Engineer: The target is the CT398-like coiled coil hairpin domain-containing protein from Arcanobacterium: MAQAPREHQLQLLEVARLDAQLAKIRSQMRNHHLRAEISAVEAKLLELNNDAQRKRSELSKTEDDAAVAQERLASLEEKVRAKDERLNAGVGMDSRELLALQAEIETGRAQISELEDTQFDLLETSELLEKQLAHIDSDINECAKNKADLESELAQDLAELESESTRISEQRLEIFTPLASALQEAYERARTSGGIAVIALHHNGESTGGVALSPIEVAAVKAHDPDDIYISEDYDCVVVLLDA

The starting minibinder is: GREMSDEDRERAEALYAQIKRILARYGGLDYLADQTVDSEEFAALMARMEALLAQLERLISEFAEVAKDDDFKRRLDRVEKRLAVFIERFAEQL

Structure prediction before any mutation:
């Protein structure tokens, strides 16, 4: 049976405590409460950017429609102007031709009035969209600033946790390195297998970690040489019997 | 109870070997998850572990149906205890 001084086996319980503290720090780092807050702000920014994109597309279409309306208006105004000049000159036309020209001018002016109304509505829509975009852009800037502040706070908290982790790792190294190599190997084998690395057993039969050793193992642990390393058959980990 | 057919014994041995392989795979993932500080990497590892827990529960249930002699019953008890530890650790890591 592999051996380690009982003092080393008791110190292994302190190593396990430090490893639990390191695991808690890693859990705090990966599950830091600010991560959810940052994710929520990112989701809001995505929503705002999508809203802005839709408004920009509407504005672009409204501006294109306004440009087309302006071109049609300019063309129609020139045609009406030319017909009005021809009517005013009166040269070479009979009364039927003058009446027809006059009707064309009236139709053209009605069409101009409709285009002017359409252009006014498009400009009004454009102004509303620009106003809405300005508000969305302001909200984007505010959210971006909030995100940056949260990220800075998270970075500071993570740096503090990392510093604490380093300090505890150094303590762990100081205690673990002098331990008998057989004990080190048994502990690390159990720990790297993902299960329980060590169980502390009280003389009353109670054990740490929320697990119960069989009465046969409890008896075996109590009967074993204190300087022999006991490995649980059920859990494949070191069992350390505590002092009475 | 204490006697098993050759067919049941052969199936029990195959199930036990498969359960042990999956327990080892889970244990490795559990250790990696415990060492991981990246939230996305951790979530991916936990998803793989959850799938393996479901597989272990099915296989151990099947093993229990054929594990009738004292030796296989002791093996069943051991793998059930190991699974219980992993389930508790999985819940704590959530």
């Amino acid at each position: 049976m592999a051996q380690a001084p009982r003092e080393h086996q008791l110190q292994l319980l302190e190593v396990a405590r430090l490893d639990a503290q390191l695991a808690k720090i890693r859990s705090q780092m990966r599950n830091h409460h600010l991560r959810a807050e940052i994710s929520a702000v990112e989701a809001k920014l995505l929503e705002l950017n999508n809203d802005a994109q839709r408004k920009r597309s509407e504005l672009s279409k409204t501006e294109d429609d306004a440009a087309v309306a302006q071109e049609r208006l300019a063309s129609l105004e020139e045609k009406v102007r030319a017909k009005d000049e021809r009517l005013n000159a009166g040269v070479g036309m009979d009364s039927r031709e003058l009446l027809a020209l006059q009707a064309e001018i009236e139709t053209g002016r009605a069409q101009i009035s409709e285009l002017e109304d359409t252009q006014f509505d498009l400009l009004e829509t454009s102004e509303l969209l620009e106003k809405q975009l300005a508000h969305i852009d302001s909200d984007i800037n505010e959210c971006a600033k909030n995100k940056a502040d949260l990220e800075s706070e998270l970075a500071q908290d993570l740096a503090e946790l990392e510093s604490e982790s380093t300090r505890i790792s150094e303590q762990r190294l100081e205690i673990f390195t002098p331990l008998a190599s057989a004990l080190q190997e048994a502990y690390e084998r159990a720990r790297t297998s993902g299960g329980i690395a060590v169980i502390a057993l009280h003389h009353n039969g109670e054990s740490t970690g929320g697990v119960a050793l069989s009465p046969i193992e409890v008896a075996a642990v109590k009967a074993h040489d204190p300087d022999d390393i006991y490995i649980s058959e059920d859990y494949d980990c070191v069992v350390v019997l505590l002092d009475a | 109870g204490r006697e098993m057919s050759d067919e049941d014994r052969e199936r029990a041995e195959a199930l036990y070997a498969q359960i042990k392989r999956i327990l080892a795979r889970y244990g490795g993932l559990d250790y990696l998850a415990d060492q991981t500080v990246d939230s996305e990497e951790f979530a991916a590892l936990m998803a793989r572990m959850e799938a393996l827990l479901a597989q272990l529960e099915r296989l151990i249930s099947e093993f229990a149906e054929v594990a009738k002699d004292d030796d296989f019953k002791r093996r069943l008890d051991r793998v059930e205890k190991r699974l219980a530890v992993f389930i508790e650790r999985f819940a704590e890591q959530l």

Where do they meet?

Analyst: Binder Asp34, Thr36, Val37, Ser39 and Phe42, spanning the loop between helices 1 and 2, meet target Arg26, Met29 and Arg30. Binder Tyr31 rests against target Arg191 and Thr192. Helix 3 faces two target loops, one around Gly194 and an acidic one from Glu233 to Asp236. All structures and binding effects here are predictions, not measurements.

Engineer: Would changing binder Arg82 to Pro make a stronger or a weaker candidate?

Analyst: Far weaker, the prediction suggests. This helix 3 arginine only grazes target Asp234, Tyr235 and Asp236, yet the variant cannot be placed reliably. Proline may distort a helix that carries several contacts.

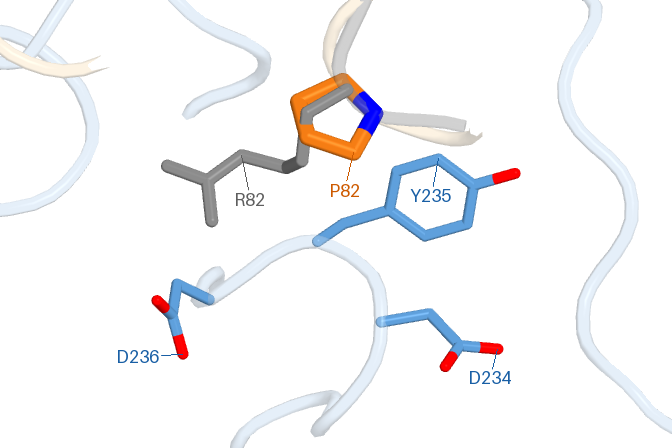
Arg82 to Pro is laid onto the earlier pose, with the old side chain gray, the new one orange, and target Asp234, Tyr235 and Asp236 blue. These views use one predicted model apiece and draw its polar contacts as dashes; only those that persist from model to model count as bonds in the text.

Engineer: Would Gln35 to Tyr bind weaker than the running best, or stronger?

Analyst: Much weaker, as modelled. The helix 1 glutamine lightly touches target Arg26 and Arg191. With tyrosine no dependable pose emerges, perhaps because the ring is too bulky there.

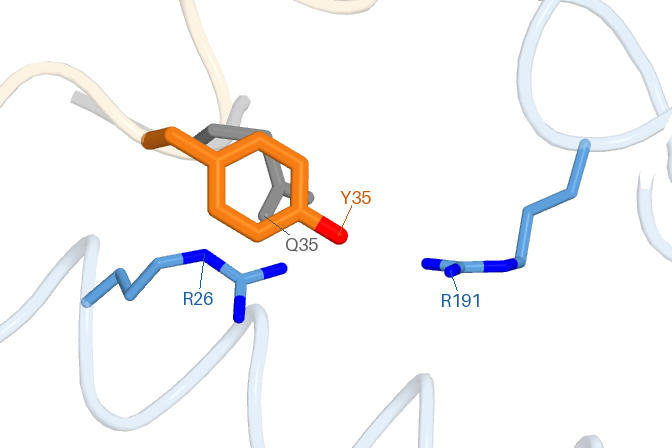
Gln35 to Tyr is overlaid on the earlier pose beside target Arg26 and Arg191.

Engineer: Do Lys81 to Ala, Phe86 to Met and Arg89 to Glu give the target a stronger partner?

Analyst: No, a far weaker one is predicted, with uncertain placement. These helix 3 substitutions remove the lysine paired with target Asp234 and the ring against target Gly194, and reverse a charge near target Gly195. Their effects cannot be separated.

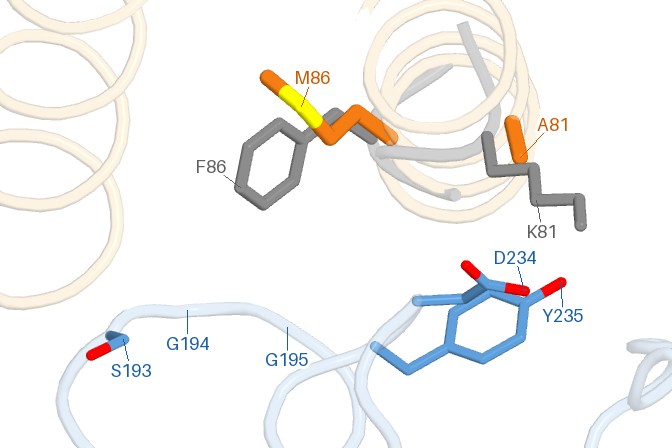
Lys81 to Ala and Phe86 to Met are overlaid on the earlier pose near target Gly194, Asp234 and Tyr235.

Engineer: Is Gly28 to Arg a stronger or a weaker candidate?

Analyst: Stronger, by prediction, so it becomes the running best and later designs inherit it. The glycine has no steady contact, and the arginine only brushes target Ser193, which explains little. Replacing a flexible glycine may steady helix 1.

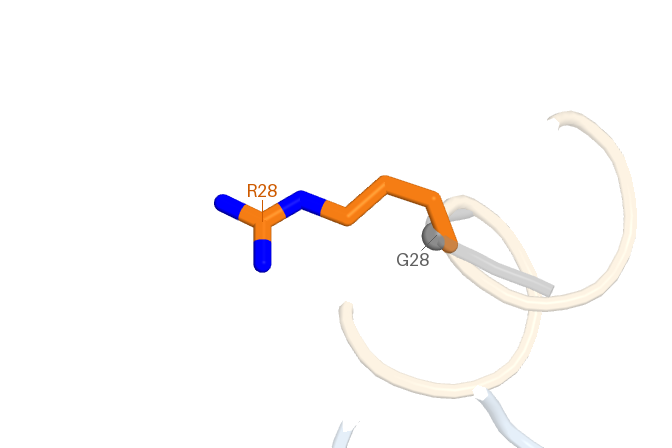
Gly28 to Arg is shown with no target residue close enough to draw.

Engineer: Would Lys81 to Gly bind weaker or stronger?

Analyst: Weaker is the expectation. Lysine lies against target Asp234 and Tyr235 and forms a salt bridge with the aspartate, whereas glycine just grazes the tyrosine. Lost charge and packing probably matter, and glycine may loosen helix 3.

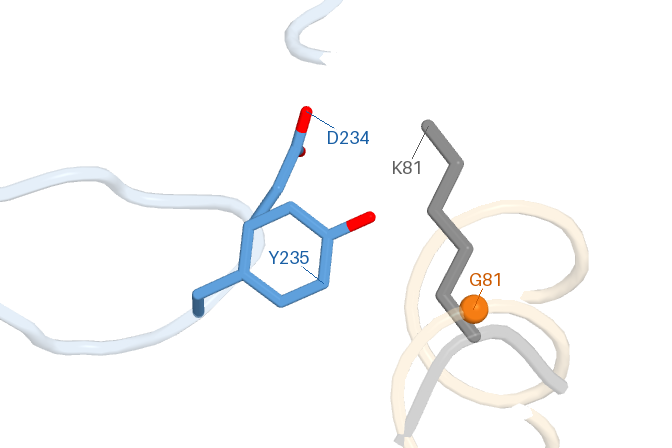
Lys81 to Gly appears with target Asp234 and Tyr235.

Engineer: Do Gln35 to Glu, Asp38 to Glu and Arg89 to Leu make a stronger partner?

Analyst: No, a weaker one, as computed. Binder Glu35 gains salt bridges to target Arg26 and Arg191, and Leu89 settles against target Gly195. However, the binder's loop loses position 38's light touch on target Arg30 and Val37's packing against target Met29. Added contacts need not improve a design.

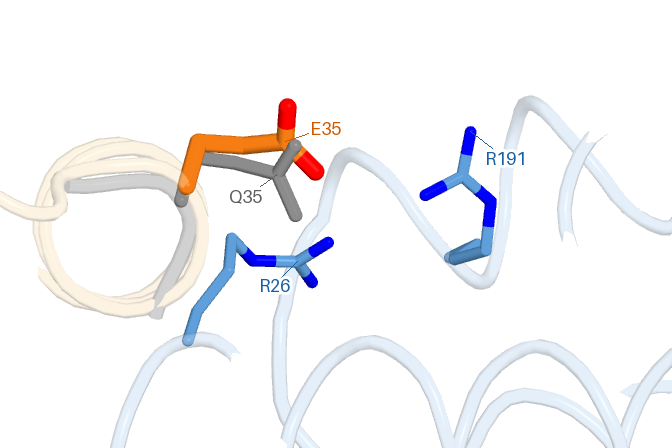
Gln35 to Glu appears with target Arg26 and Arg191.

Engineer: Would Glu10 to Ala, Gln35 to Glu and Val37 to Ile be a stronger or a weaker candidate?

Analyst: Weaker, the prediction suggests. Binder position 10 has no steady contact either way, Ile37 keeps valine's packing against target Arg26 and Met29, and Glu35 again bridges target Arg26 and Arg191. These contacts do not explain the decline.

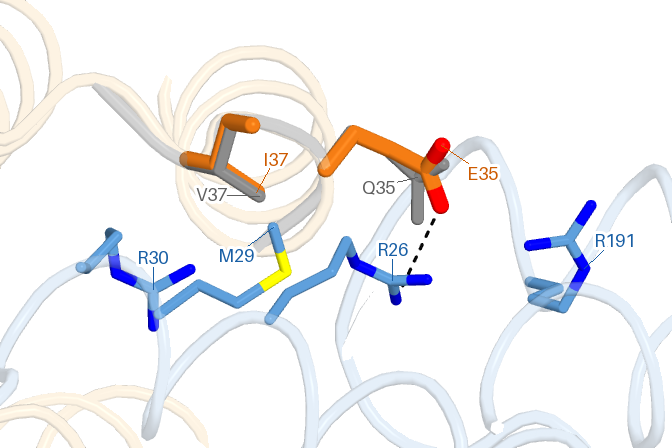
Val37 to Ile and Gln35 to Glu appear with target Arg26, Met29, Arg30 and Arg191.

Engineer: Would Val37 to Ile alone bind weaker or stronger?

Analyst: Probably neither; it is modelled as roughly equal, so valine stays. Isoleucine keeps the packing with target Met29 but not Arg26, and binder Arg82 loses the salt bridge it makes to target Asp236 in the running best. Suspicion for the previous two designs shifts toward their shared Glu35, though nothing isolates it.

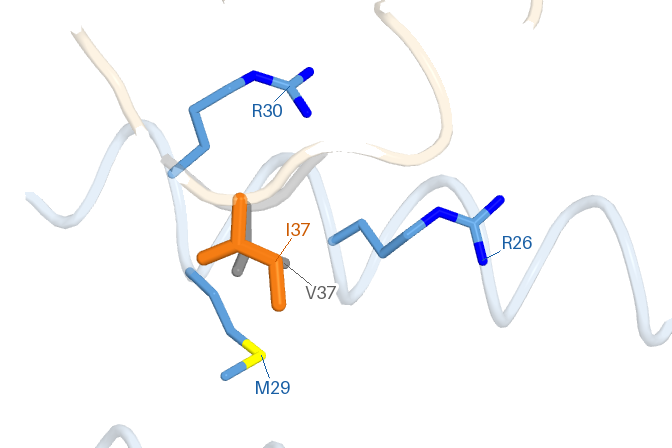
Val37 to Ile appears with target Arg26, Met29 and Arg30.

Engineer: Could you check whether Arg82 to Gln gives a stronger partner?

Analyst: An equivalent one is predicted, so arginine stays. Glutamine gives up the bridge to target Asp236 and makes no steady contact. That bridge appears dispensable, which supports a backbone explanation for proline's effect here.

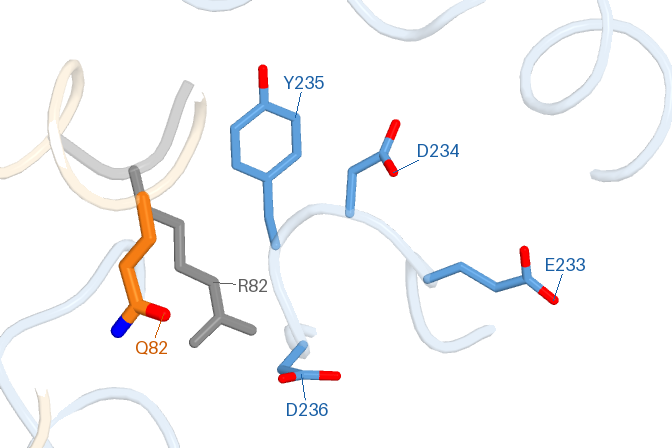
Arg82 to Gln appears with target Glu233 through Asp236.

Engineer: Is Tyr31 to His a stronger or a weaker candidate?

Analyst: Weaker, as modelled. Tyrosine on helix 1 covers target Arg191 and Thr192, while histidine retains only the threonine. Binder Asp30 gains packing against target Gly194, but apparently cannot make up for the larger ring.

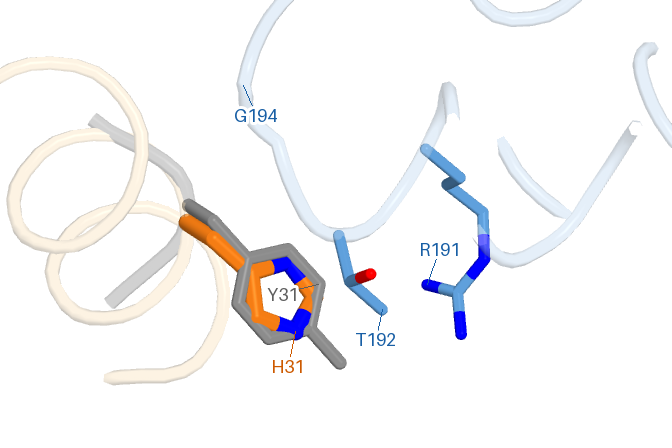
Tyr31 to His appears with target Arg191, Thr192 and Gly194.

Engineer: Would Arg78 to Ile bind weaker or stronger?

Analyst: Far weaker, by prediction. Isoleucine still meets target Asp234 but loses the salt bridge to target Glu233. Binder Lys81 also loses its bridge to target Asp234 and its packing against target Tyr235. New contacts, binder Arg74 with target Asp234 and binder Asp34 with target Ala23, do not compensate. Arg78 probably anchors helix 3 on the acidic loop.

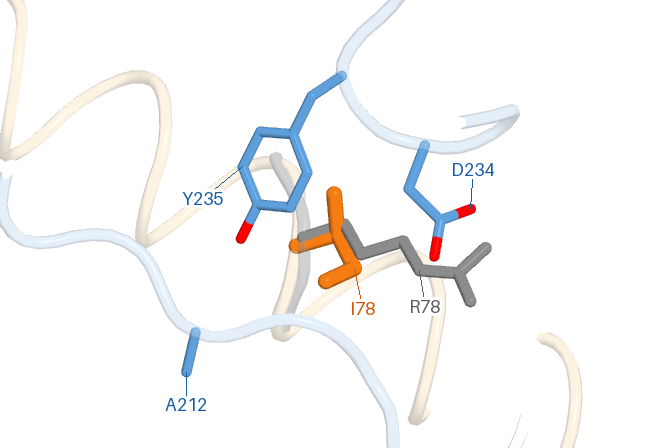
Arg78 to Ile is shown with the old binder laid onto the new pose, near target Ala212, Asp234 and Tyr235.

Engineer: Do Gln35 to Glu, Phe86 to Trp and Arg89 to Glu give a stronger partner?

Analyst: No, a much weaker one is expected. Binder Glu35 forms its two bridges, and position 89 still lacks steady contact. Tryptophan only skims target Gly194 and Gly195, where phenylalanine sits closely. Binder Lys81 and Val85 lose packing against target Tyr235 and Ile196, respectively. The bigger ring may displace helix 3, but the other substitutions could contribute.

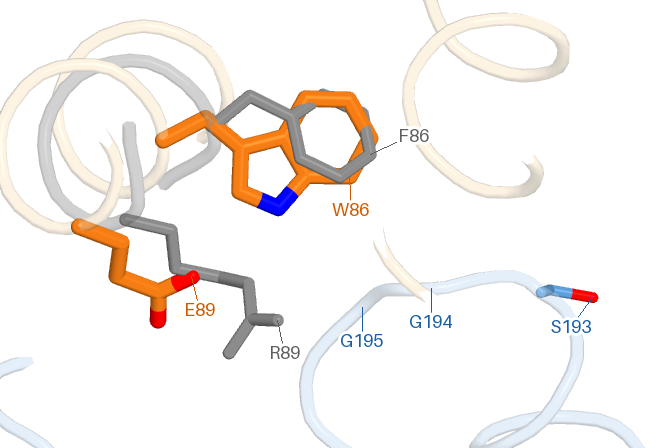
Phe86 to Trp and Arg89 to Glu appear with target Ser193, Gly194 and Gly195.

Engineer: Is Phe42 to Tyr a stronger or a weaker candidate?

Analyst: Weaker, as computed. Either ring on helix 2 rests against target Arg30. Binder Arg82 loses its bridge, but that is tolerated in other designs, so the contacts leave this unexplained.

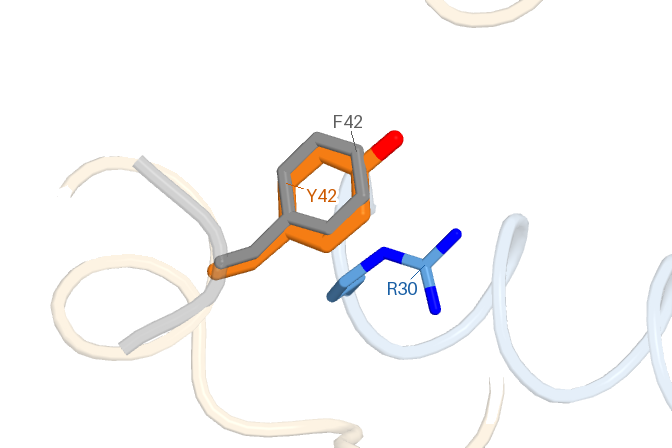
Phe42 to Tyr appears with target Arg30.

Engineer: Would Gly27 to Leu, Asp30 to Leu and Phe86 to Leu bind weaker or stronger?

Analyst: Far weaker is the prediction, and no trustworthy pose results. All three original residues lie by target Gly194, where the loop offers mostly backbone. Branched leucines may fit it poorly, though none can be singled out.

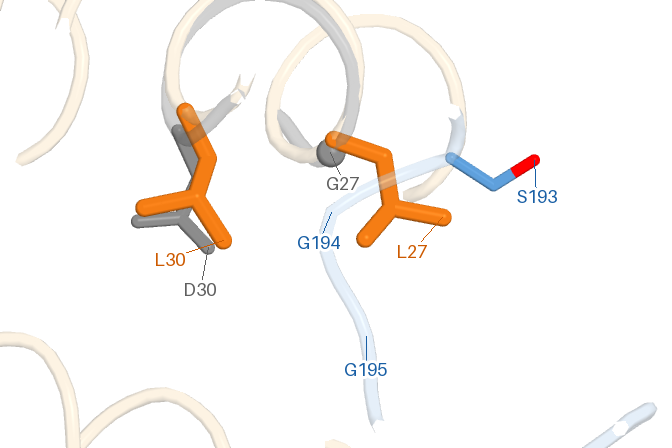
Gly27 to Leu and Asp30 to Leu are overlaid on the earlier pose beside target Ser193, Gly194 and Gly195.

Engineer: Do Tyr31 to Val, Ser39 to Ile and Phe42 to Leu make a stronger partner?

Analyst: No, a far weaker one, as modelled, without a reliable placement. The design removes the rings against target Arg191 and Arg30, plus the serine that hydrogen-bonds to the latter's backbone. Any of these losses could matter.

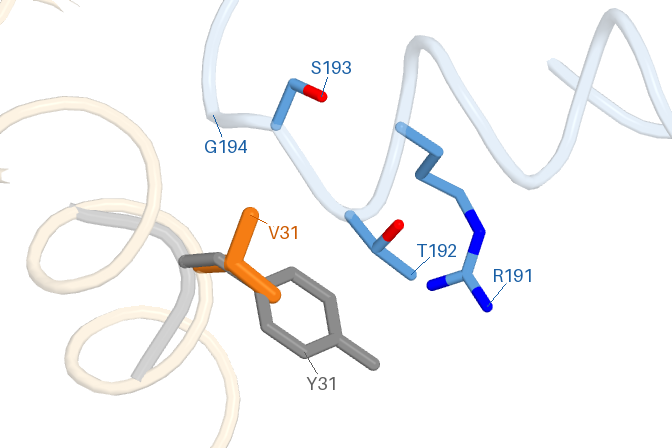
Tyr31 to Val is overlaid on the earlier pose beside target Arg191 through Gly194.

Engineer: Would Ala33 to Gln, Thr36 to Tyr and Arg89 to Leu be a stronger or a weaker candidate?

Analyst: Much weaker, by prediction, with its position unresolved. Binder Ala33 grazes target Arg30, and Thr36 makes a backbone hydrogen bond with it, while Arg89 has no steady contact. Larger side chains might crowd that target arginine.

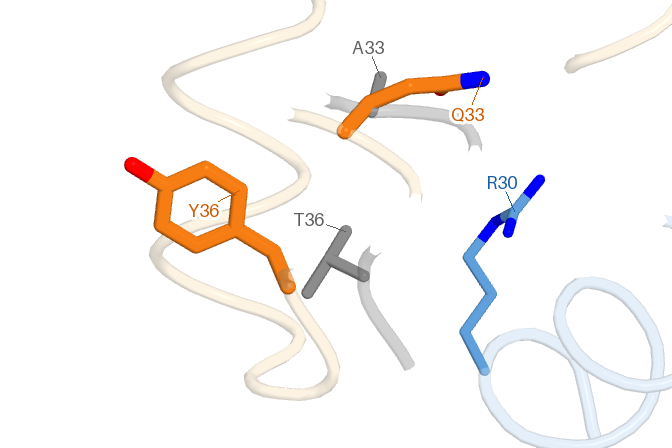
Thr36 to Tyr and Ala33 to Gln are overlaid on the earlier pose beside target Arg30.

Engineer: Would Asp30 to Asn, Ala54 to Pro and Arg89 to Gln bind weaker or stronger?

Analyst: Stronger, as predicted, making this the running best. Binder Asn30 hydrogen-bonds to the backbone of target Gly194, which aspartate only brushes; an amide can donate such a bond as well as accept one. Gln89 lightly touches target Gly194 through Ile196, and position 54 in helix 2 still makes no steady contact. Binder Arg82 trades its bridge for a hydrogen bond to target Glu233's backbone. No single substitution can take the credit.

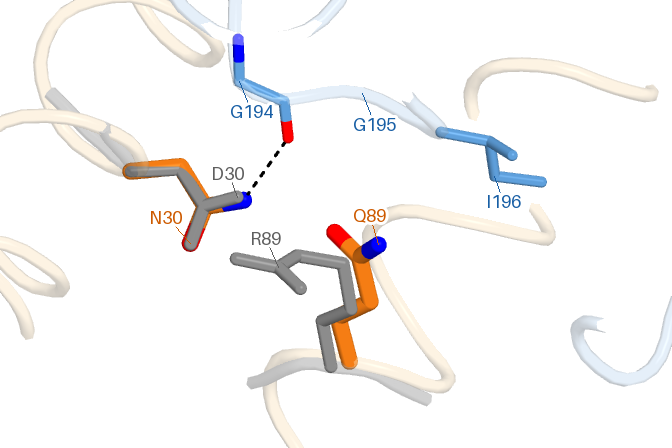
Arg89 to Gln and Asp30 to Asn appear with target Gly194, Gly195 and Ile196.

Engineer: Which design is best overall?

Analyst: The one carrying Gly28 to Arg, Asp30 to Asn, Ala54 to Pro and Arg89 to Gln. It is predicted to be far better than the start, with a confidently modelled interface: GREMSDEDRERAEALYAQIKRILARYGRLNYLADQTVDSEEFAALMARMEALLPQLERLISEFAEVAKDDDFKRRLDRVEKRLAVFIEQFAEQL

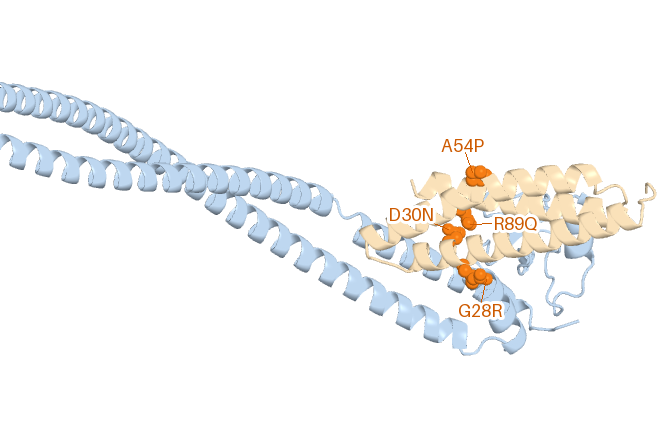
The final complex shows the target in pale blue and the binder in pale orange, with side chains changed from the start as orange spheres.

Engineer: What does this target want from a binder?

Analyst: The predictions favor positive side chains at binder positions 78 and 81 against the target's acidic loop, while position 82 tolerates glutamine. They favor Tyr31 and Phe42 against target arginines, and arginine over glycine at 28. The best design also keeps binder Asp34, Thr36, Val37 and Ser39 around target Arg26 and Arg30, and meets the target's glycine-rich loop with Val85, Phe86 and neutral amides at 30 and 89.

They disfavor proline at 82, tyrosine at 35 or 42, and histidine at 31. Glu35, replacements for Phe86 and added bulk at 27, 33 or 36 also warrant caution, though that evidence comes only from combined substitutions.